Biochemist: A phenylalanine on a target loop meets a row of aromatic rings from our 74-residue minibinder. The target is a DUF2187 domain-containing protein from Bacillus: MESKTMIRVNLVDGNKHVFEMTLEQFEGKVTDTDKSFRKKLYRIEDVLINPEHVTSVVQFEKKPVKVRSTRGRY

The starting binder is: SDEEEQRDRNQEFALRFMLFRSEEKLQQAQQQGNQQRAKELEELIKKLKAALKAGKPIPESEFEALLAQYEKFL

Folding the sequences together gives this model.
Amino acid sequence: MESKTMIRVNLVDGNKHVFEMTLEQFEGKVTDTDKSFRKKLYRIEDVLINPEHVTSVVQFEKKPVKVRSTRGRY
Amino acid sequence: SDEEEQRDRNQEFALRFMLFRSEEKLQQAQQQGNQQRAKELEELIKKLKAALKAGKPIPESEFEALLAQYEKFL
Repeated sequence: MESKTMIRVNLVDGNKHVFEMTLEQFEGKVTDTDKSFRKKLYRIEDVLINPEHVTSVVQFEKKPVKVRSTRGRY
Repeated sequence: SDEEEQRDRNQEFALRFMLFRSEEKLQQAQQQGNQQRAKELEELIKKLKAALKAGKPIPESEFEALLAQYEKFL
């Protein structure tokens, strides 16, 4: 499995939403062509996010879990 | 390192988002005649603009302080 680029949208109540996309892709979904952030609810996939409740958006890389070889064990 | 670069991008996005939201909140406070809230927001906006103009990441402790100030207005 290859590394996957993820974002985490943190909310003021401590909840979070995780999506598979880059921060640049997320920015494109929540800004207009003049790069101003949209004021209305953000619809990301099947989730509605109120921008007033967002504290941060963080991109991170989800590393694959390595499959351990059984051939070299024992 | 790639992890430091991603942290820097995450920080920049967060600062830009906080600045955008703070400017909206300042306009609202001014329209409502809330002079103390407007003054606090102007101070926060000045710090956010300075952090963005620095052209490099700010220390994590300074970022957390800005985030804490911002969260008071949510």

Structural biologist: The structures and all effects on binding come from computational predictions, with nothing measured. That loop residue is the target's Phe37, and the rings belong to the binder's first helix.

Biochemist: The first trial changes two of them, F17I and F20I. Binder Phe17 rests against target Phe37, Pro51 and Val54, and Phe20 against target Phe37 and Lys39. How does the variant stack up against the start?

Structural biologist: Behind it in predicted binding, with no reliable placement on the target. Isoleucine may cover this surface less well than a flat ring, though either change could be responsible.

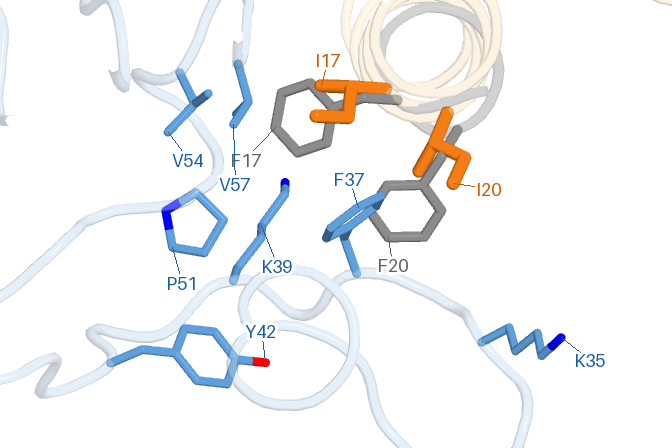
F17I and F20I near target Phe37, Lys39, Pro51 and Val54, with old side chains gray, new ones orange and target residues blue. Dashes in these pictures mark polar contacts in a single prediction; the description keeps to bonds found in a majority of the models.

Biochemist: F13I replaces a first-helix ring nestled among target Leu23, Phe26, Glu27, Phe37 and Val57. How should it rank?

Structural biologist: Below the start, by prediction, and its docking is uncertain. A smaller, branched side chain probably underfills this mostly hydrophobic pocket.

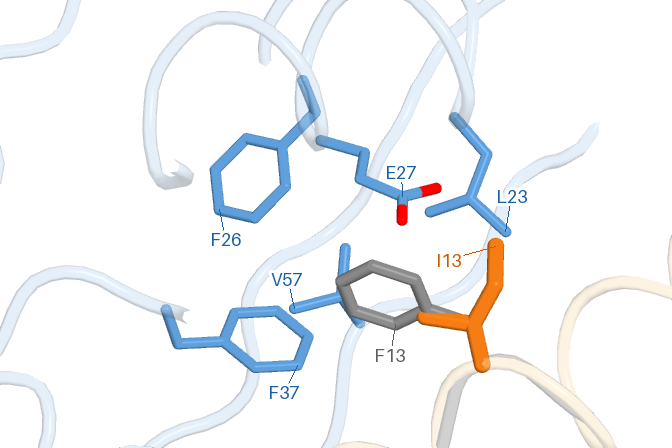
F13I laid onto the earlier pose, among target Leu23, Phe26, Glu27, Phe37 and Val57.

Biochemist: Binder Tyr70, on the third helix, only grazes target Val54. Is it fair to say Y70V outperforms the start?

Structural biologist: No, computed binding is on par. Valine makes no lasting contact, so the ring apparently contributes little here. The start remains the current lead.

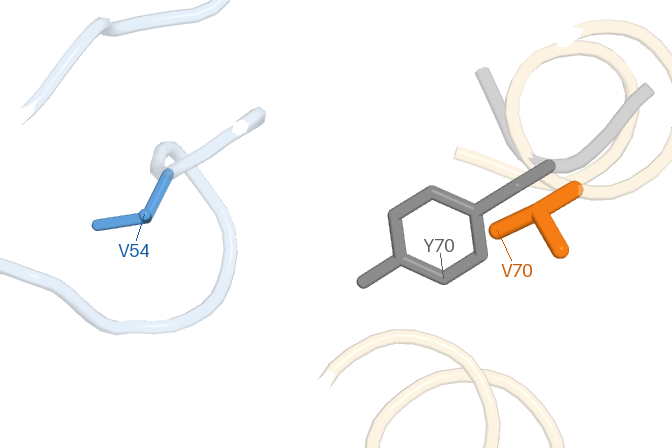
Y70V beside target Val54.

Biochemist: On the first helix, Asn10 lies against target Val58 and Gln59 and hydrogen-bonds to the Gln59 backbone. N10R: keep or toss?

Structural biologist: Toss; predicted binding worsens, and no dependable pose emerges. A short amide suits a close approach to a strand's backbone, which the much longer arginine probably cannot reproduce.

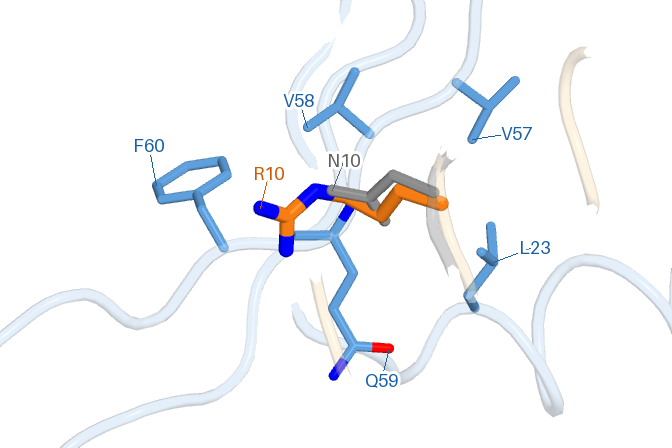
N10R laid onto the earlier pose, near target Val57, Val58, Gln59 and Phe60.

Biochemist: Q6E comes with F13M. Binder Gln6, early in the first helix, touches and hydrogen-bonds to target Gln59, while Phe13 occupies the pocket. How does the pair compare?

Structural biologist: It falls behind the current lead in the predictions, without a convincing bound arrangement. Flexible methionine may be a poor substitute for the ring, but this trial cannot separate that from the new charge.

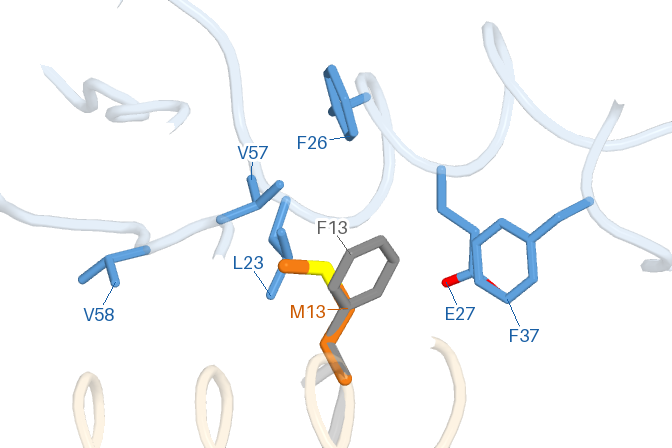
F13M laid onto the earlier pose, among target Leu23, Phe26, Phe37 and Val57.

Biochemist: F17Y adds a hydroxyl to the ring that contacts target Phe37, Pro51 and Val54. Where does it rank?

Structural biologist: Above the start in modelled binding, so it becomes the current lead. Tyr17 still meets Phe37 and Val54 and now hydrogen-bonds to the Pro51 backbone, plausibly anchoring the ring. Nearby, binder Phe20 picks up target Ser36, and binder Arg21 leaves target Glu52 to bond with Tyr42 and the Arg38 backbone.

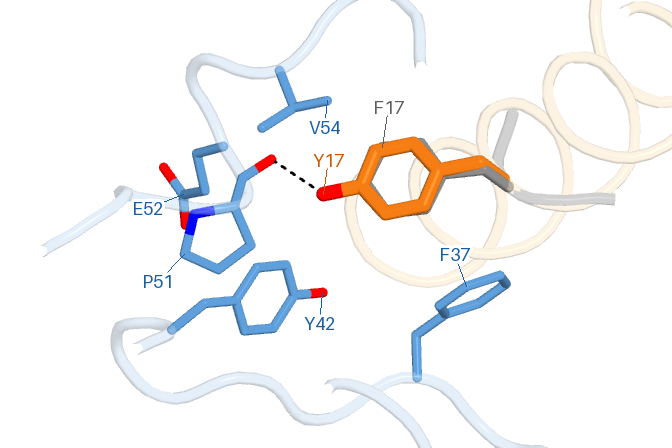
F17Y with target Phe37, Tyr42, Pro51, Glu52 and Val54.

Biochemist: On that background come A14N and L67H. Ala14, on the first helix, has no stable contact, and Leu67, on the third, leans on target Thr55. Does this outperform the current lead?

Structural biologist: Yes, by a large predicted margin, and both changes carry forward. Asn14 touches target Ser56 and hydrogen-bonds to the Val57 backbone. His67 stays against Thr55 and bonds to its backbone, while binder Arg21 loses its new hydrogen bonds. Satisfying the strand's exposed backbone groups likely explains the gain, though neither change can be credited alone.

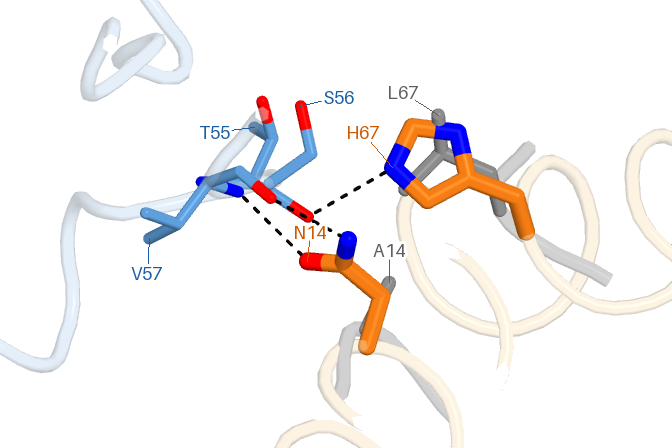
L67H and A14N along target Thr55, Ser56 and Val57.

Biochemist: N10Q lengthens the amide bonded to the target's Gln59 backbone, and F13L replaces the ring in the pocket. Keep or toss?

Structural biologist: Toss; binding is expected to be far worse, and the binder has no trustworthy placement. Both changes look conservative, so exact reach, ring shape or both seem to matter.

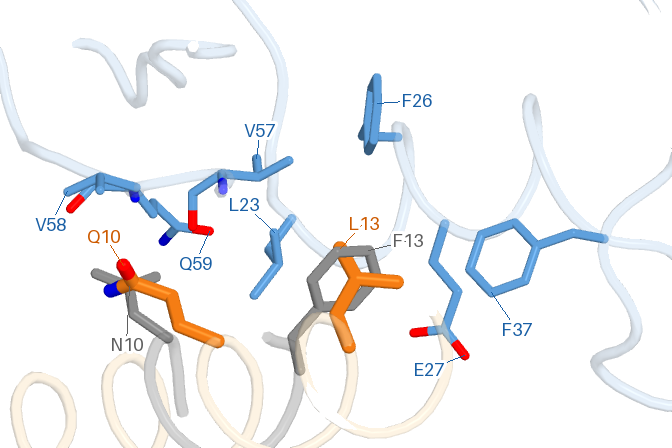
F13L and N10Q near target Leu23, Phe26, Phe37, Val58 and Gln59.

Biochemist: Now the same pocket change, F13L, accompanies H67T, which replaces the histidine bonded to target Thr55. How does that stack up?

Structural biologist: Far behind, as computed, again with unresolved docking. Threonine may be too short to reach the backbone. Every variant lacking Phe13 fares worse, which points toward the ring, although F13L is never tested alone.

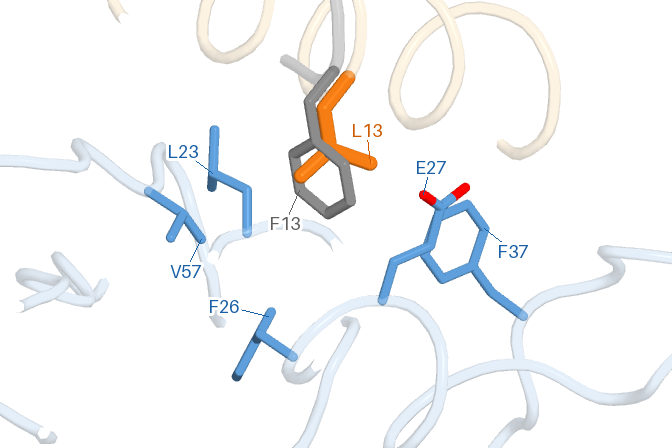
F13L among target Leu23, Phe26, Glu27, Phe37 and Val57.

Biochemist: Y17L swaps out the tyrosine that contacts target Phe37 and Val54 and bonds to Pro51. How should it be ranked?

Structural biologist: Far below the current lead in predicted binding, with no pose firm enough to read contacts from. Leucine lacks both ring and hydroxyl, suggesting that hydrophobicity alone is insufficient here.

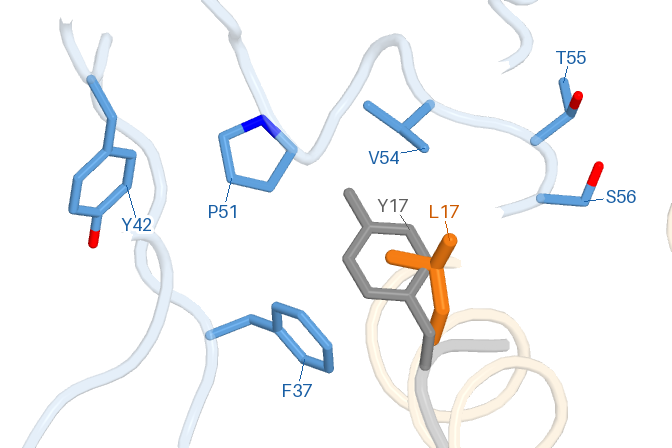
Y17L near target Phe37, Tyr42, Pro51 and Val54.

Biochemist: Take R9M with E71I. Arg9, on the first helix, just brushes target Leu23, and Glu71, on the third, sits against target Thr55. Is it correct that this variant does better?

Structural biologist: Correct; modelled binding improves, and both join the current lead. Met9 settles against target Leu23 and Gln59, and Ile71 retains the Thr55 contact. Binder Gln6 adds target Phe60 and a bond to the Gln59 backbone, while Tyr17 gains target Tyr42. Nonpolar side chains probably cost less to bury here than charges, but their separate shares are unknown.

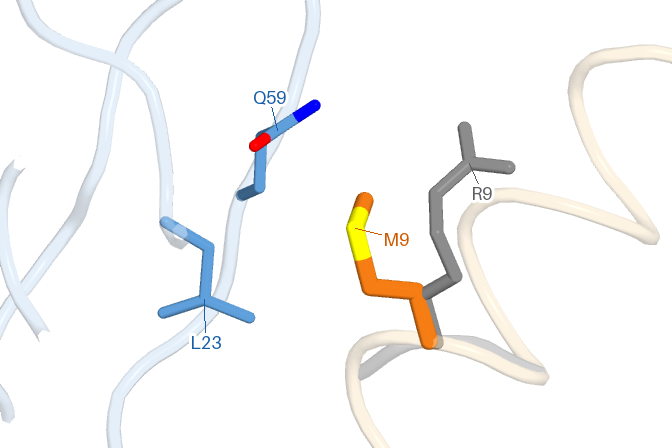
R9M beside target Leu23 and Gln59.

Biochemist: M9E puts a charge where methionine meets target Leu23 and Gln59, and F20Y adds a hydroxyl to the ring on target Phe37 and Lys39. Keep or toss?

Structural biologist: Toss; computed binding weakens. Glu9 hardly reaches Leu23, and Tyr20 touches target Ser36 and Phe37 but no longer Lys39. Binder Gln6 also loses target Phe60, and binder Leu74 loses Thr55. Poorer nonpolar packing at position 9 is a plausible cause, though the tyrosine may contribute.

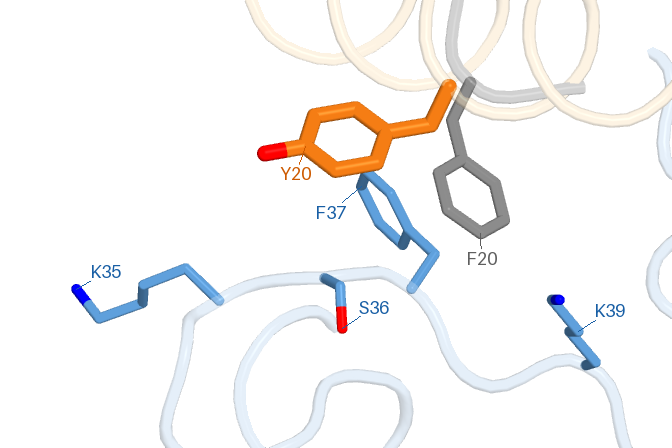
F20Y with target Lys35, Ser36, Phe37 and Lys39.

Biochemist: Y17L returns with F20R. Tyr17 now contacts target Phe37, Tyr42, Val54 and the Pro51 backbone, and Phe20 covers target Phe37 and Lys39. How does this compare?

Structural biologist: It is predicted to trail by a long way. Leu17 retains only Phe37. Arg20 forms a salt bridge with target Glu27 and bonds to the Lys35 backbone, and binder Arg21 bonds to the Pro51 backbone. But binder Phe13 loses target Phe26 and Phe37, and Gln6 loses a bond to target Gln59. The new polar contacts apparently cannot replace the aromatic packing.

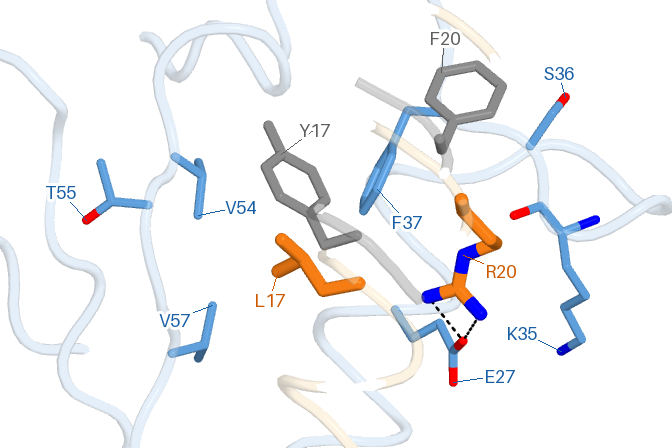
Y17L and F20R near target Glu27, Lys35, Phe37 and Val54.

Biochemist: I71L moves the branch point of a side chain resting on target Thr55. Where does it rank?

Structural biologist: Level with the current lead in the predictions. Leucine makes the same contact, so either shape seems acceptable. Ile71 stays.

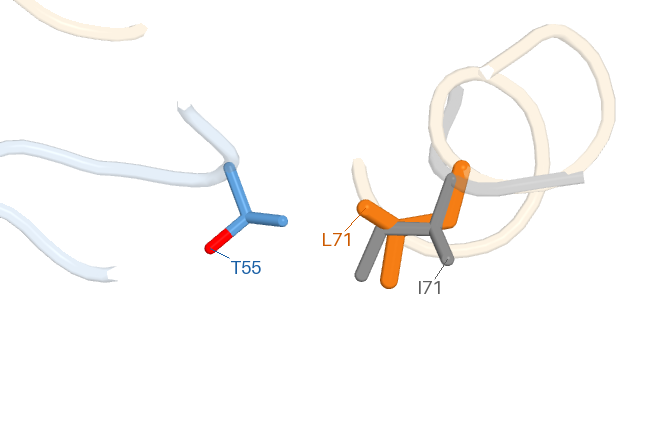
I71L beside target Thr55.

Biochemist: E24Q neutralizes a first-helix residue lying against target Lys39, and L74F enlarges the binder's terminal residue, which touches target Val12 and Thr55. Does the pair outperform the current lead?

Structural biologist: No, expected binding is on par, so neither is retained. Gln24 only skims Lys39, Phe74 adds target His53, and binder Arg16 gains target Phe37. Gains and losses may cancel, or both positions may matter little.

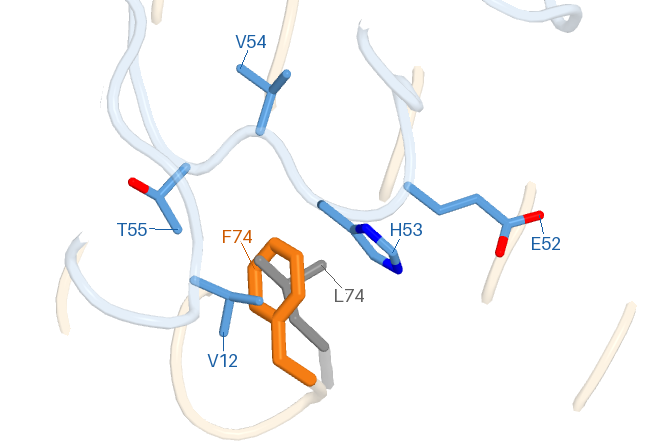
L74F near target Val12, His53 and Thr55.

Biochemist: Binder Glu12, on the first helix, has no consistent partner on the target. E12M: keep or toss?

Structural biologist: Either; predicted binding is essentially unaffected. Methionine finds no partner either, presumably because this position lies outside the interface. Glu12 stays.

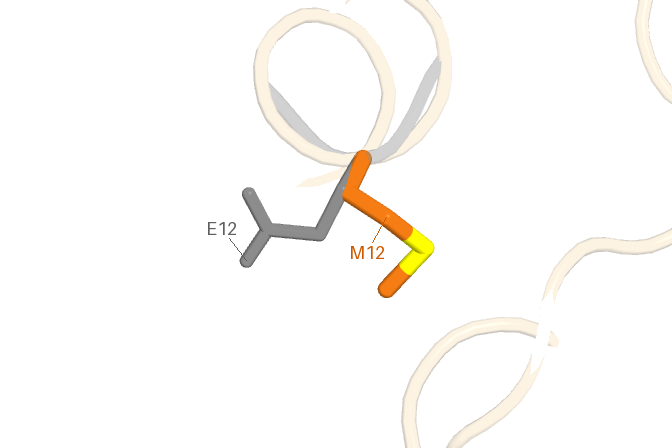
E12M, with no target residue close enough to be drawn.

Biochemist: In the current lead's model, first-helix Arg21 again bonds to target Tyr42 and the Arg38 backbone, and touches Pro51. How does R21V stack up?

Structural biologist: Ahead in computed binding, and it carries forward. Val21 rests against target Glu52, as binder Lys25 now does, although binder Glu24 comes near that like charge. Perhaps arginine's bonds do not repay the cost of immobilizing a long side chain, and valine lets the helix settle beside Glu52.

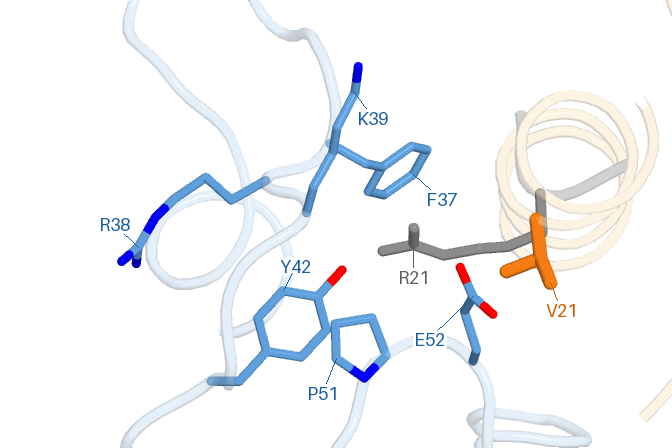
R21V near target Arg38, Tyr42, Pro51 and Glu52.

Biochemist: Q6E now comes alone, replacing the glutamine that hydrogen-bonds to both the side chain and backbone of target Gln59. How should it rank?

Structural biologist: Level, by prediction, so Gln6 stays. Glu6 still touches Gln59 but loses the bonds and sits near negatively charged target Glu61. The contacts do not explain this tolerance, but it suggests F13M was the costlier change in the earlier pairing.

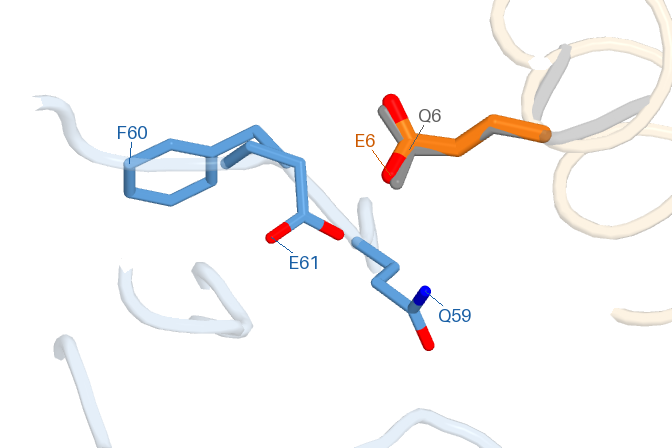
Q6E beside target Gln59, Phe60 and Glu61.

Biochemist: Which design comes out best overall?

Structural biologist: The one carrying R9M, A14N, F17Y, R21V, L67H and E71I. It is predicted to bind far better than the start, with a confidently modelled interface: SDEEEQRDMNQEFNLRYMLFVSEEKLQQAQQQGNQQRAKELEELIKKLKAALKAGKPIPESEFEALHAQYIKFL

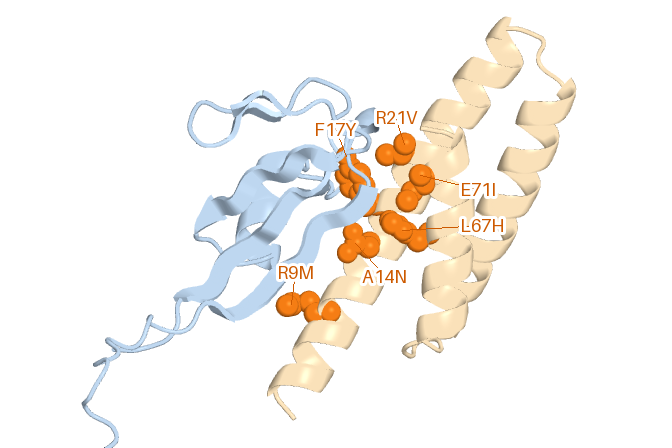
The whole final complex, with the target pale blue, the binder pale orange and side chains that differ from the start as orange spheres.

Biochemist: So what does this target want from a binder?

Structural biologist: The predictions favor an aromatic core around target Phe37. That means binder Phe13 in the hydrophobic pocket, Tyr17 with its hydroxyl reaching the target's Pro51 backbone, and probably Phe20, which is only ever changed alongside another residue.

They also favor compact hydrogen-bonding side chains along the target strand, with binder Asn10, Asn14 and His67 engaging the backbone of Gln59, Val57 and Thr55 respectively. Around these, the preferred residues are nonpolar: methionine at binder position 9, valine at 21, and isoleucine or leucine at 71. Positions 6, 12, 24, 70 and 74 tolerate the substitutions tried.

What the predictions discourage is trading the core rings for aliphatic or charged side chains, lengthening Asn10, and probably placing a charge at position 9. Extra polar contacts seem to be no bargain when the aromatic packing is given up for them.